The target is a PIG-L family deacetylase from Pseudonocardiaceae.

Target sequence: MKHIVLSPHPDDAVWSVGGRIRWWVSRGEATTVVTVFDGPGEVDTDQWRRVAEPATRRSEDIAAIACVGARRVSLGLADAAVRADRGVHRYSNPMRLFGRIHDKDADLPEVVADAVAGLLAPHAVVHVPLAAGRHVDHRLVRQAAGLLAERGVPIRFYEDIPYRLRPADHTGLRPGHEPVDLAGWLSAAEQYHSQVAVLFGSVAAMRDALSTRALEYAQGTPWPHAGRYWTSTESA

Starting nanobody, numbered sequentially along the chain: EVQLVESGGGLVQAGGSLRLSCVASGITRRLFVMAWYRQPPGNERDWVATILGGWTDYADSVKGRFTVSRDNAKNTLYLQMNSLEPEDTATYYCWDHAQDIWGQGTLVTVSS

Backbone model:
Amino acid sequence: MKHIVLSPHPDDAVWSVGGRIRWWVSRGEATTVVTVFDGPGEVDTDQWRRVAEPATRRSEDIAAIACVGARRVSLGLADAAVRADRGVHRYSNPMRLFGRIHDKDADLPEVVADAVAGLLAPHAVVHVPLAAGRHVDHRLVRQAAGLLAERGVPIRFYEDIPYRLRPADHTGLRPGHEPVDLAGWLSAAEQYHSQVAVLFGSVAAMRDALSTRALEYAQGTPWPHAGRYWTSTESA
Amino acid sequence: EVQLVESGGGLVQAGGSLRLSCVASGITRRLFVMAWYRQPPGNERDWVATILGGWTDYADSVKGRFTVSRDNAKNTLYLQMNSLEPEDTATYYCWDHAQDIWGQGTLVTVSS
């Protein structure tokens, strides 16, 4: 089996799927992480630079994806926070990132789906976010997965760590579980030095959060550590 | 699992200042996207401020007077409120986006 993991931003795939990626790679299953929205935008503001410096995030993503043993492909599309039209931001404040998708972004799912289709190999499965937490870029990637599924591509959904799932996030989907290489996951996750501080506060807190999640999902499985994924009930 | 506890409310005279705190506890010890809301007596809950890392935004009625910040080491969200007016009287709530949970609130009363 071959795996393509769609990462809406640098770090998303490793936070949410990194333990499963390590397990796939240990089995000799080739894995590619496609980082979608990792490019510069038309407008660069001091506020966005304080949240995420793009060059730093790209360097950390390269290091982390190498650490899990996956290939990295960048689509270089501009992050929602810096998408703009003649200097006017499509998402003008933090809360708009979790609100209505801007009309000028309506074609992005097809752009992403076409780019991913060009990377497909026989027996490939495409892993995409459920878009828990409802960030517009995660939802755009999930919409791209809908287009790929219409083309007969096997899709699996992953849970966007650290967001809590709502029932609407997985309507019509069924859960599945896989083993996780926890040690390999934690080693890769630590490469996101700038994001560990932002998302978890410390390396120790990050390690505890991911370890706790892996232990919770392992309950009722034969494995000491697991991850949960979701598939369409009609894909059987 | 994640709990939010606000503190720092109280009675203050117009023109005064208060600093509200919201301490997060639970499995995820991480403030991600956080916001402050307020509910004036007899009114609906209104948005006050949002923080995502260093990116902040404010309601027009509080811009220049209120500052949202956070201390990641303490899992604490702050609201510094300066130049308080009687219209700022409300119960103030913090909200965590990732878990979609609210604190129990802290009352701020601004006397004229």

All structures and outcomes here are computed predictions, and none comes from an assay.

Problem: The first design is F32P+G53S. The binder's F32, in CDR1, rests against target L199, while G53, in CDR2, grazes target V51. Is the pair positive, negative or null for affinity?

Solution: Null, by prediction, so the starting nanobody remains the template. Neither new residue holds a steady contact, and binder R30 loses target F200. The phenyl ring at 32 seems dispensable in this setting.

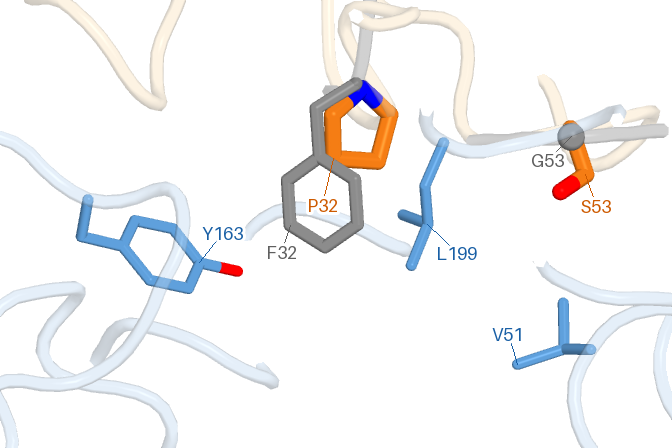
F32P+G53S near target V51, Y163 and L199, with old side chains gray, new ones orange and target residues blue. Here and below, any dashes link polar atoms that lie close in one sampled model; the text counts only contacts that most of the models share.

Problem: In CDR1, R30 lies along target L199, F200 and G201, and in CDR2, T50 meets target P94 and M95. Does R30Q+T50Y compromise recognition?

Solution: Yes, predicted recognition suffers, and no reliable pose emerges. Glutamine may lack arginine's reach, or tyrosine may crowd threonine's spot, but the two effects cannot be separated.

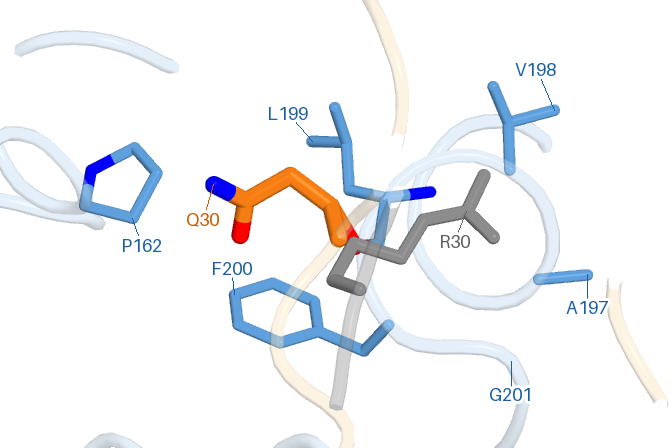
R30Q beside target L199, F200 and G201.

Problem: The binder's L52, in CDR2, sits against target P94 and F98. Is L52E an improvement in binding?

Solution: No, it is a large predicted regression, with no dependable pose. The likely cause is the cost of pulling a carboxylate out of water and onto nonpolar rings that cannot balance its charge.

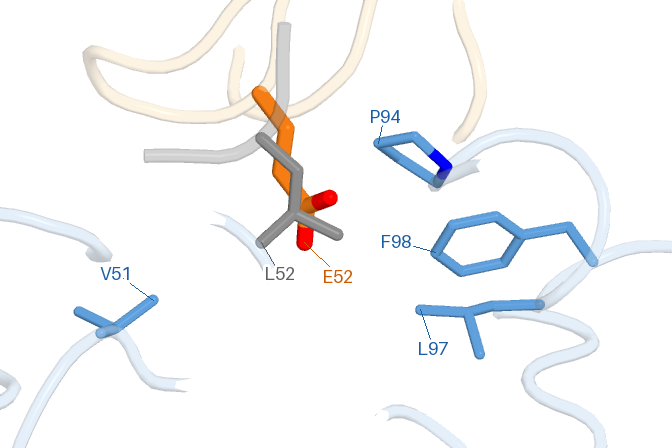
L52E with target P94, L97 and F98.

Problem: A98, in CDR3, touches target Y163 and forms a backbone-to-backbone hydrogen bond with target R164. Binder F32 leans on target L199. Could F32A+A98L weaken the interaction?

Solution: Yes, it is expected to weaken it greatly, and the binder cannot be placed with confidence. Leucine may be too bulky beside the paired backbones, though trimming residue 32 could also contribute.

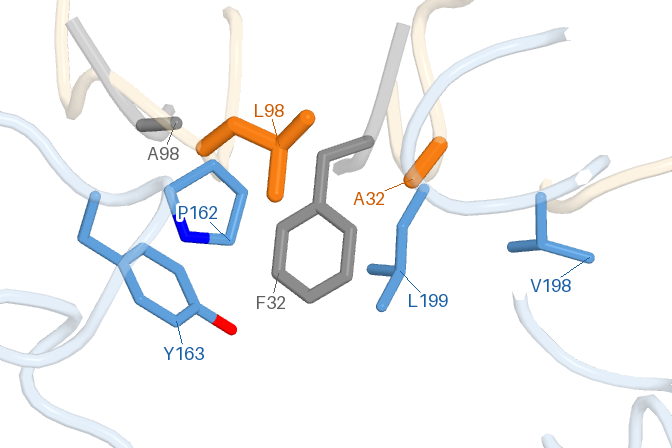
F32A+A98L among target P162, Y163, V198 and L199.

Problem: V33, in CDR1, contacts target F98, while binder A98 sits against target Y163 and bonds to the backbone of target R164. How does V33Y+A98V rate for affinity: positive, negative or null?

Solution: Strongly positive in the prediction, and this design becomes the template. Y33 stays on target F98, while V98 keeps alanine's contacts and adds target P162. Elsewhere, binder W55 trades target L97 for M95, F32 leaves target L199, and binder D57 loses its hydrogen bond to target N93. Fuller nonpolar packing plausibly explains the gain, but neither change can take the credit alone.

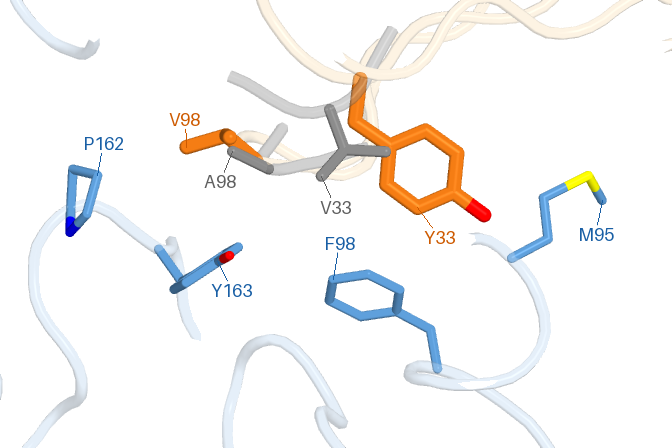
V33Y+A98V with target M95, F98, P162 and Y163.

Problem: In the new template, F32 touches target V198, and L52 covers target P94, M95 and F98. Does F32I+L52D compromise recognition?

Solution: Yes, modelled recognition falls sharply, leaving no trustworthy pose. The result echoes L52E, so an acid on this nonpolar patch is the main suspect, although isoleucine's part is unknown.

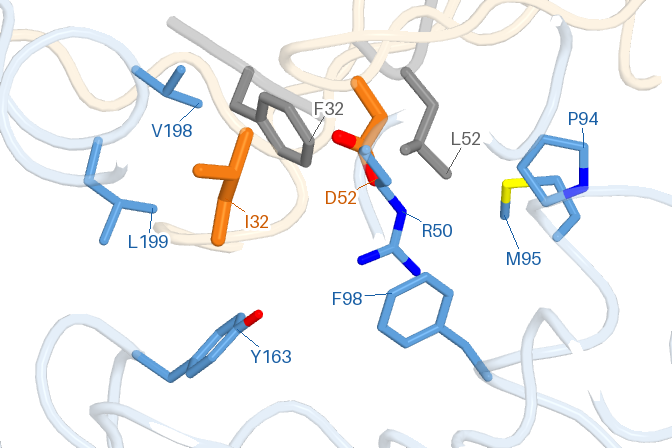
F32I+L52D near target P94, M95, F98 and V198.

Problem: Binder R30 lies across target L199 through G201, with a backbone hydrogen bond to L199. D100, in CDR3, forms a salt bridge with target R166. Does R30L+D100Q improve binding?

Solution: No, predicted binding is about the same, and the template stands. L30 only brushes target L199 and F200, and Q100 touches target R166 without the salt bridge. Binder T28, R29 and H97 also lose some packing. The contacts do not explain why these losses cost so little.

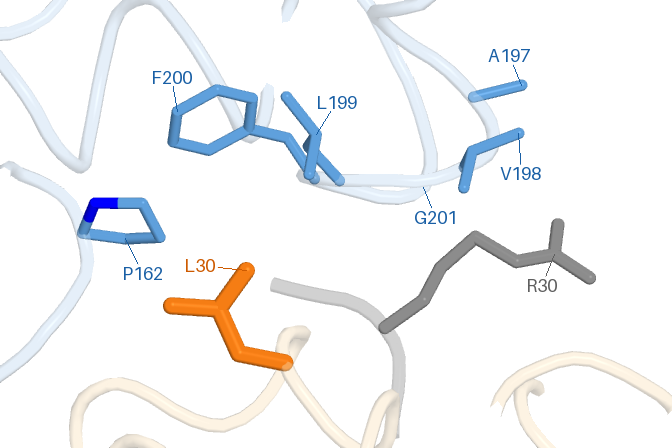
R30L alongside target L199, F200 and G201.

Problem: G54, in CDR2, has no lasting contact with the target. Could G54Y weaken the interaction?

Solution: Yes, the computed interaction is far weaker. Y54 reaches target V198, but the pose shifts and binder R30 loses its packing against target L199. Glycine may allow a loop shape or a close approach that a large ring prevents.

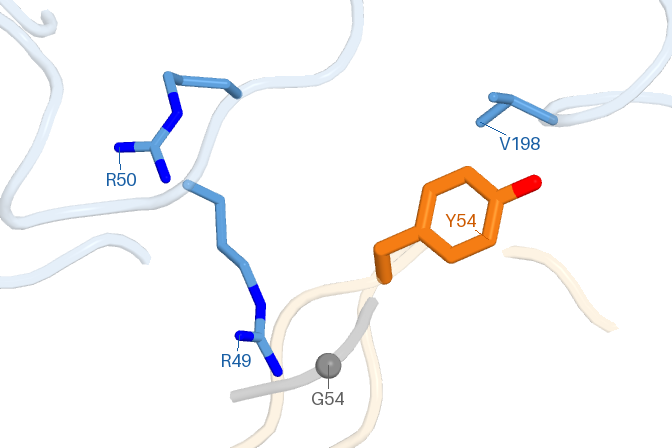
G54Y with target R49, R50 and V198.

Problem: Binder F32 rests on target V198, and F32G removes its side chain. Is that positive, negative or null for affinity?

Solution: Negative, according to the prediction. G32 makes no stable contact, and although binder Y33 gains target M95, R30 loses its backbone bond to target L199 and its packing against L199 and F200. Since proline is tolerated here in the first design, glycine's flexibility may be loosening CDR1, beyond any effect of the missing ring.

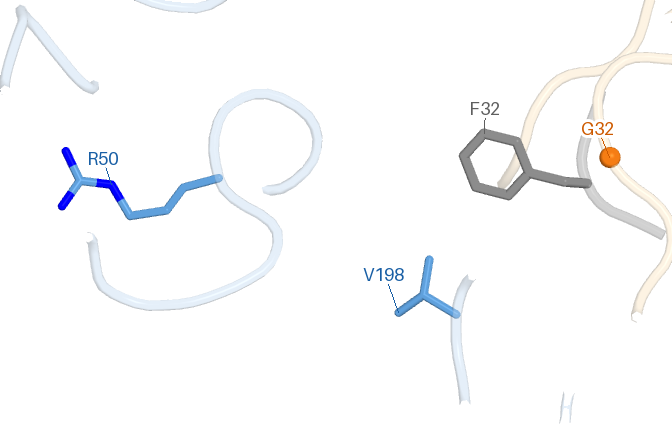
F32G near target R50 and V198.

Problem: T28, in CDR1, touches A209 on a target helix. Does T28K compromise recognition?

Solution: No, predicted recognition improves, and T28K joins the template. K28 keeps target A209, adds T212 and forms a salt bridge with D208, while binder R29 gains target P162. Lysine probably suits this helix because its carbon chain can lie along the surface as its amine meets the acid.

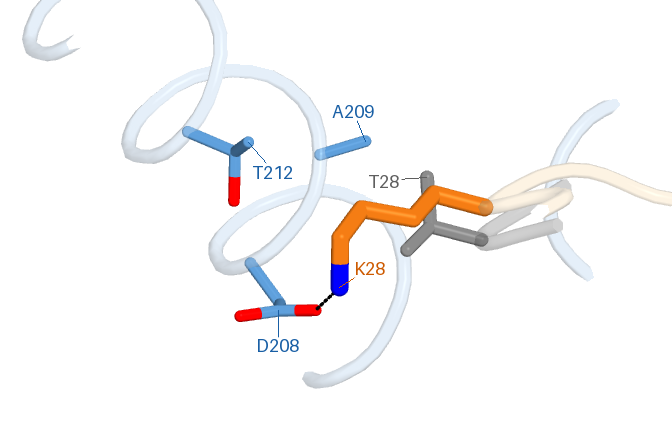
T28K beside target D208, A209 and T212.

Problem: Binder L52 now rests on target P94 and M95. Does L52G represent an improvement in binding?

Solution: No, it is a large computed regression, and the pose is uncertain. No charge is introduced this time, which suggests that leucine's nonpolar bulk matters in itself.

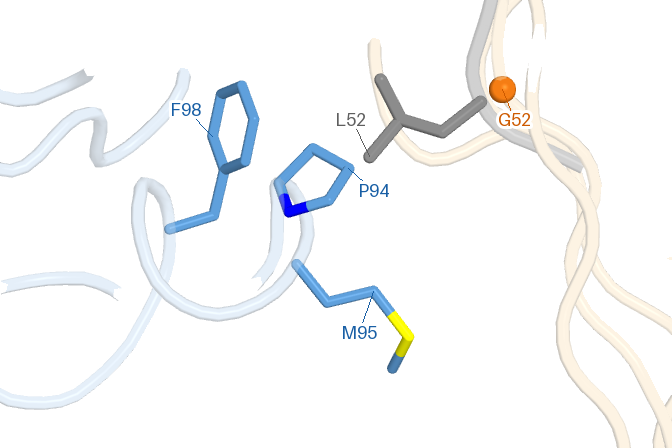
L52G laid onto the template's pose, with target P94, M95 and F98.

Problem: Binder K28 pairs with target D208 and lies against A209 and T212 on the same helix. Could K28E weaken the interaction?

Solution: Yes, it is predicted to weaken it substantially. E28 still touches target A209 and T212 and even hydrogen bonds to T212, but the salt bridge is gone. Repulsion from target D208 is the likely reason, which fits lysine also beating neutral threonine.

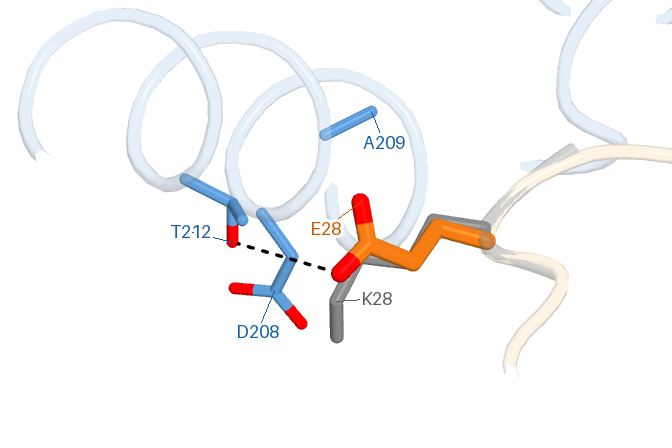
K28E beside target D208, A209 and T212.

Problem: Binder R30 hydrogen bonds to the target backbone at A197 and L199 and covers L199 through G201. Q99, in CDR3, bonds to the backbone of target P162. Is R30L+Q99N positive, negative or null for affinity?

Solution: Negative, as modelled. L30 only skims its target neighbors, and the shorter N99 touches target R164 instead of bonding to P162. Binder K28 loses its packing on the helix, although binder F32 and W47 pick up target V198 and M95, respectively. The earlier R30L design holds level, so Q99N may be responsible, but the template also differs.

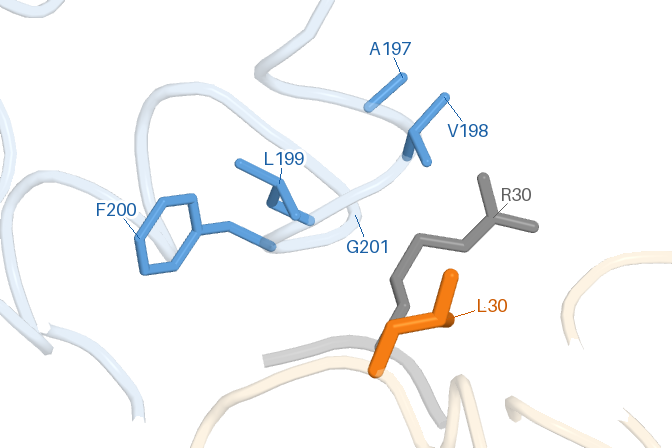
R30L along target A197 through G201.

Problem: H97, in CDR3, contacts target F98 and Y163 and hydrogen bonds to the backbone of target G133. Binder R30 holds target A197 and L199 through G201. Does R30K+H97D compromise recognition?

Solution: Yes, predicted recognition drops steeply, with no credible pose. Aspartate probably fits poorly against aromatic rings, and lysine may not reproduce arginine's hydrogen bonding. Either could contribute.

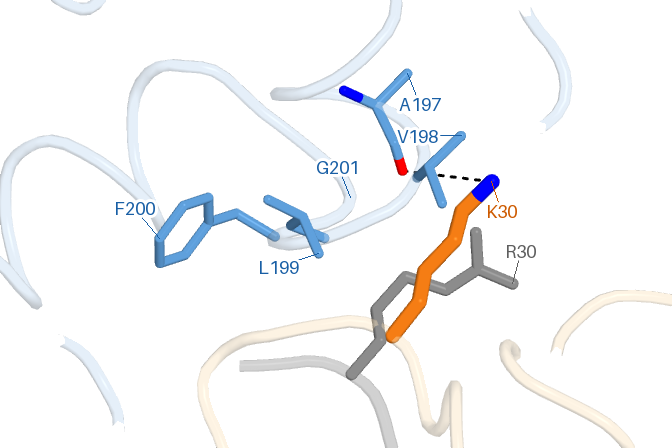
R30K along target A197 through G201.

The best design overall is T28K+V33Y+A98V, with a confidently modelled interface and far better predicted binding than the start.

Final sequence: EVQLVESGGGLVQAGGSLRLSCVASGIKRRLFYMAWYRQPPGNERDWVATILGGWTDYADSVKGRFTVSRDNAKNTLYLQMNSLEPEDTATYYCWDHVQDIWGQGTLVTVSS

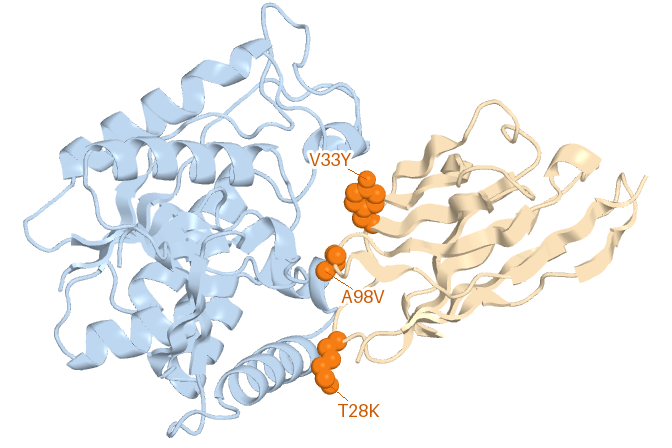
The final complex, with the target pale blue, the binder pale orange and the side chains of T28K+V33Y+A98V as orange spheres.

For this target, the predictions favor a positive side chain at binder position 28, facing target D208, and a nonpolar one such as leucine at 52, joining binder T50 and W55 around target P94 and M95. They also favor tyrosine at 33 together with valine at 98, the former against target F98 and the latter against target P162 and Y163.

The favored design keeps binder R30, H97, V98 and Q99 hydrogen bonded to the target's backbone, though none of those positions is tested alone. The salt bridge from binder D100 to target R166 appears less essential. The predictions argue against acids at 28 or 52, glycine at 32 or 52, and tyrosine at 54. More tentatively, since each comes with another change, they disfavor tyrosine at 50, aspartate at 97, leucine at 98 and asparagine at 99.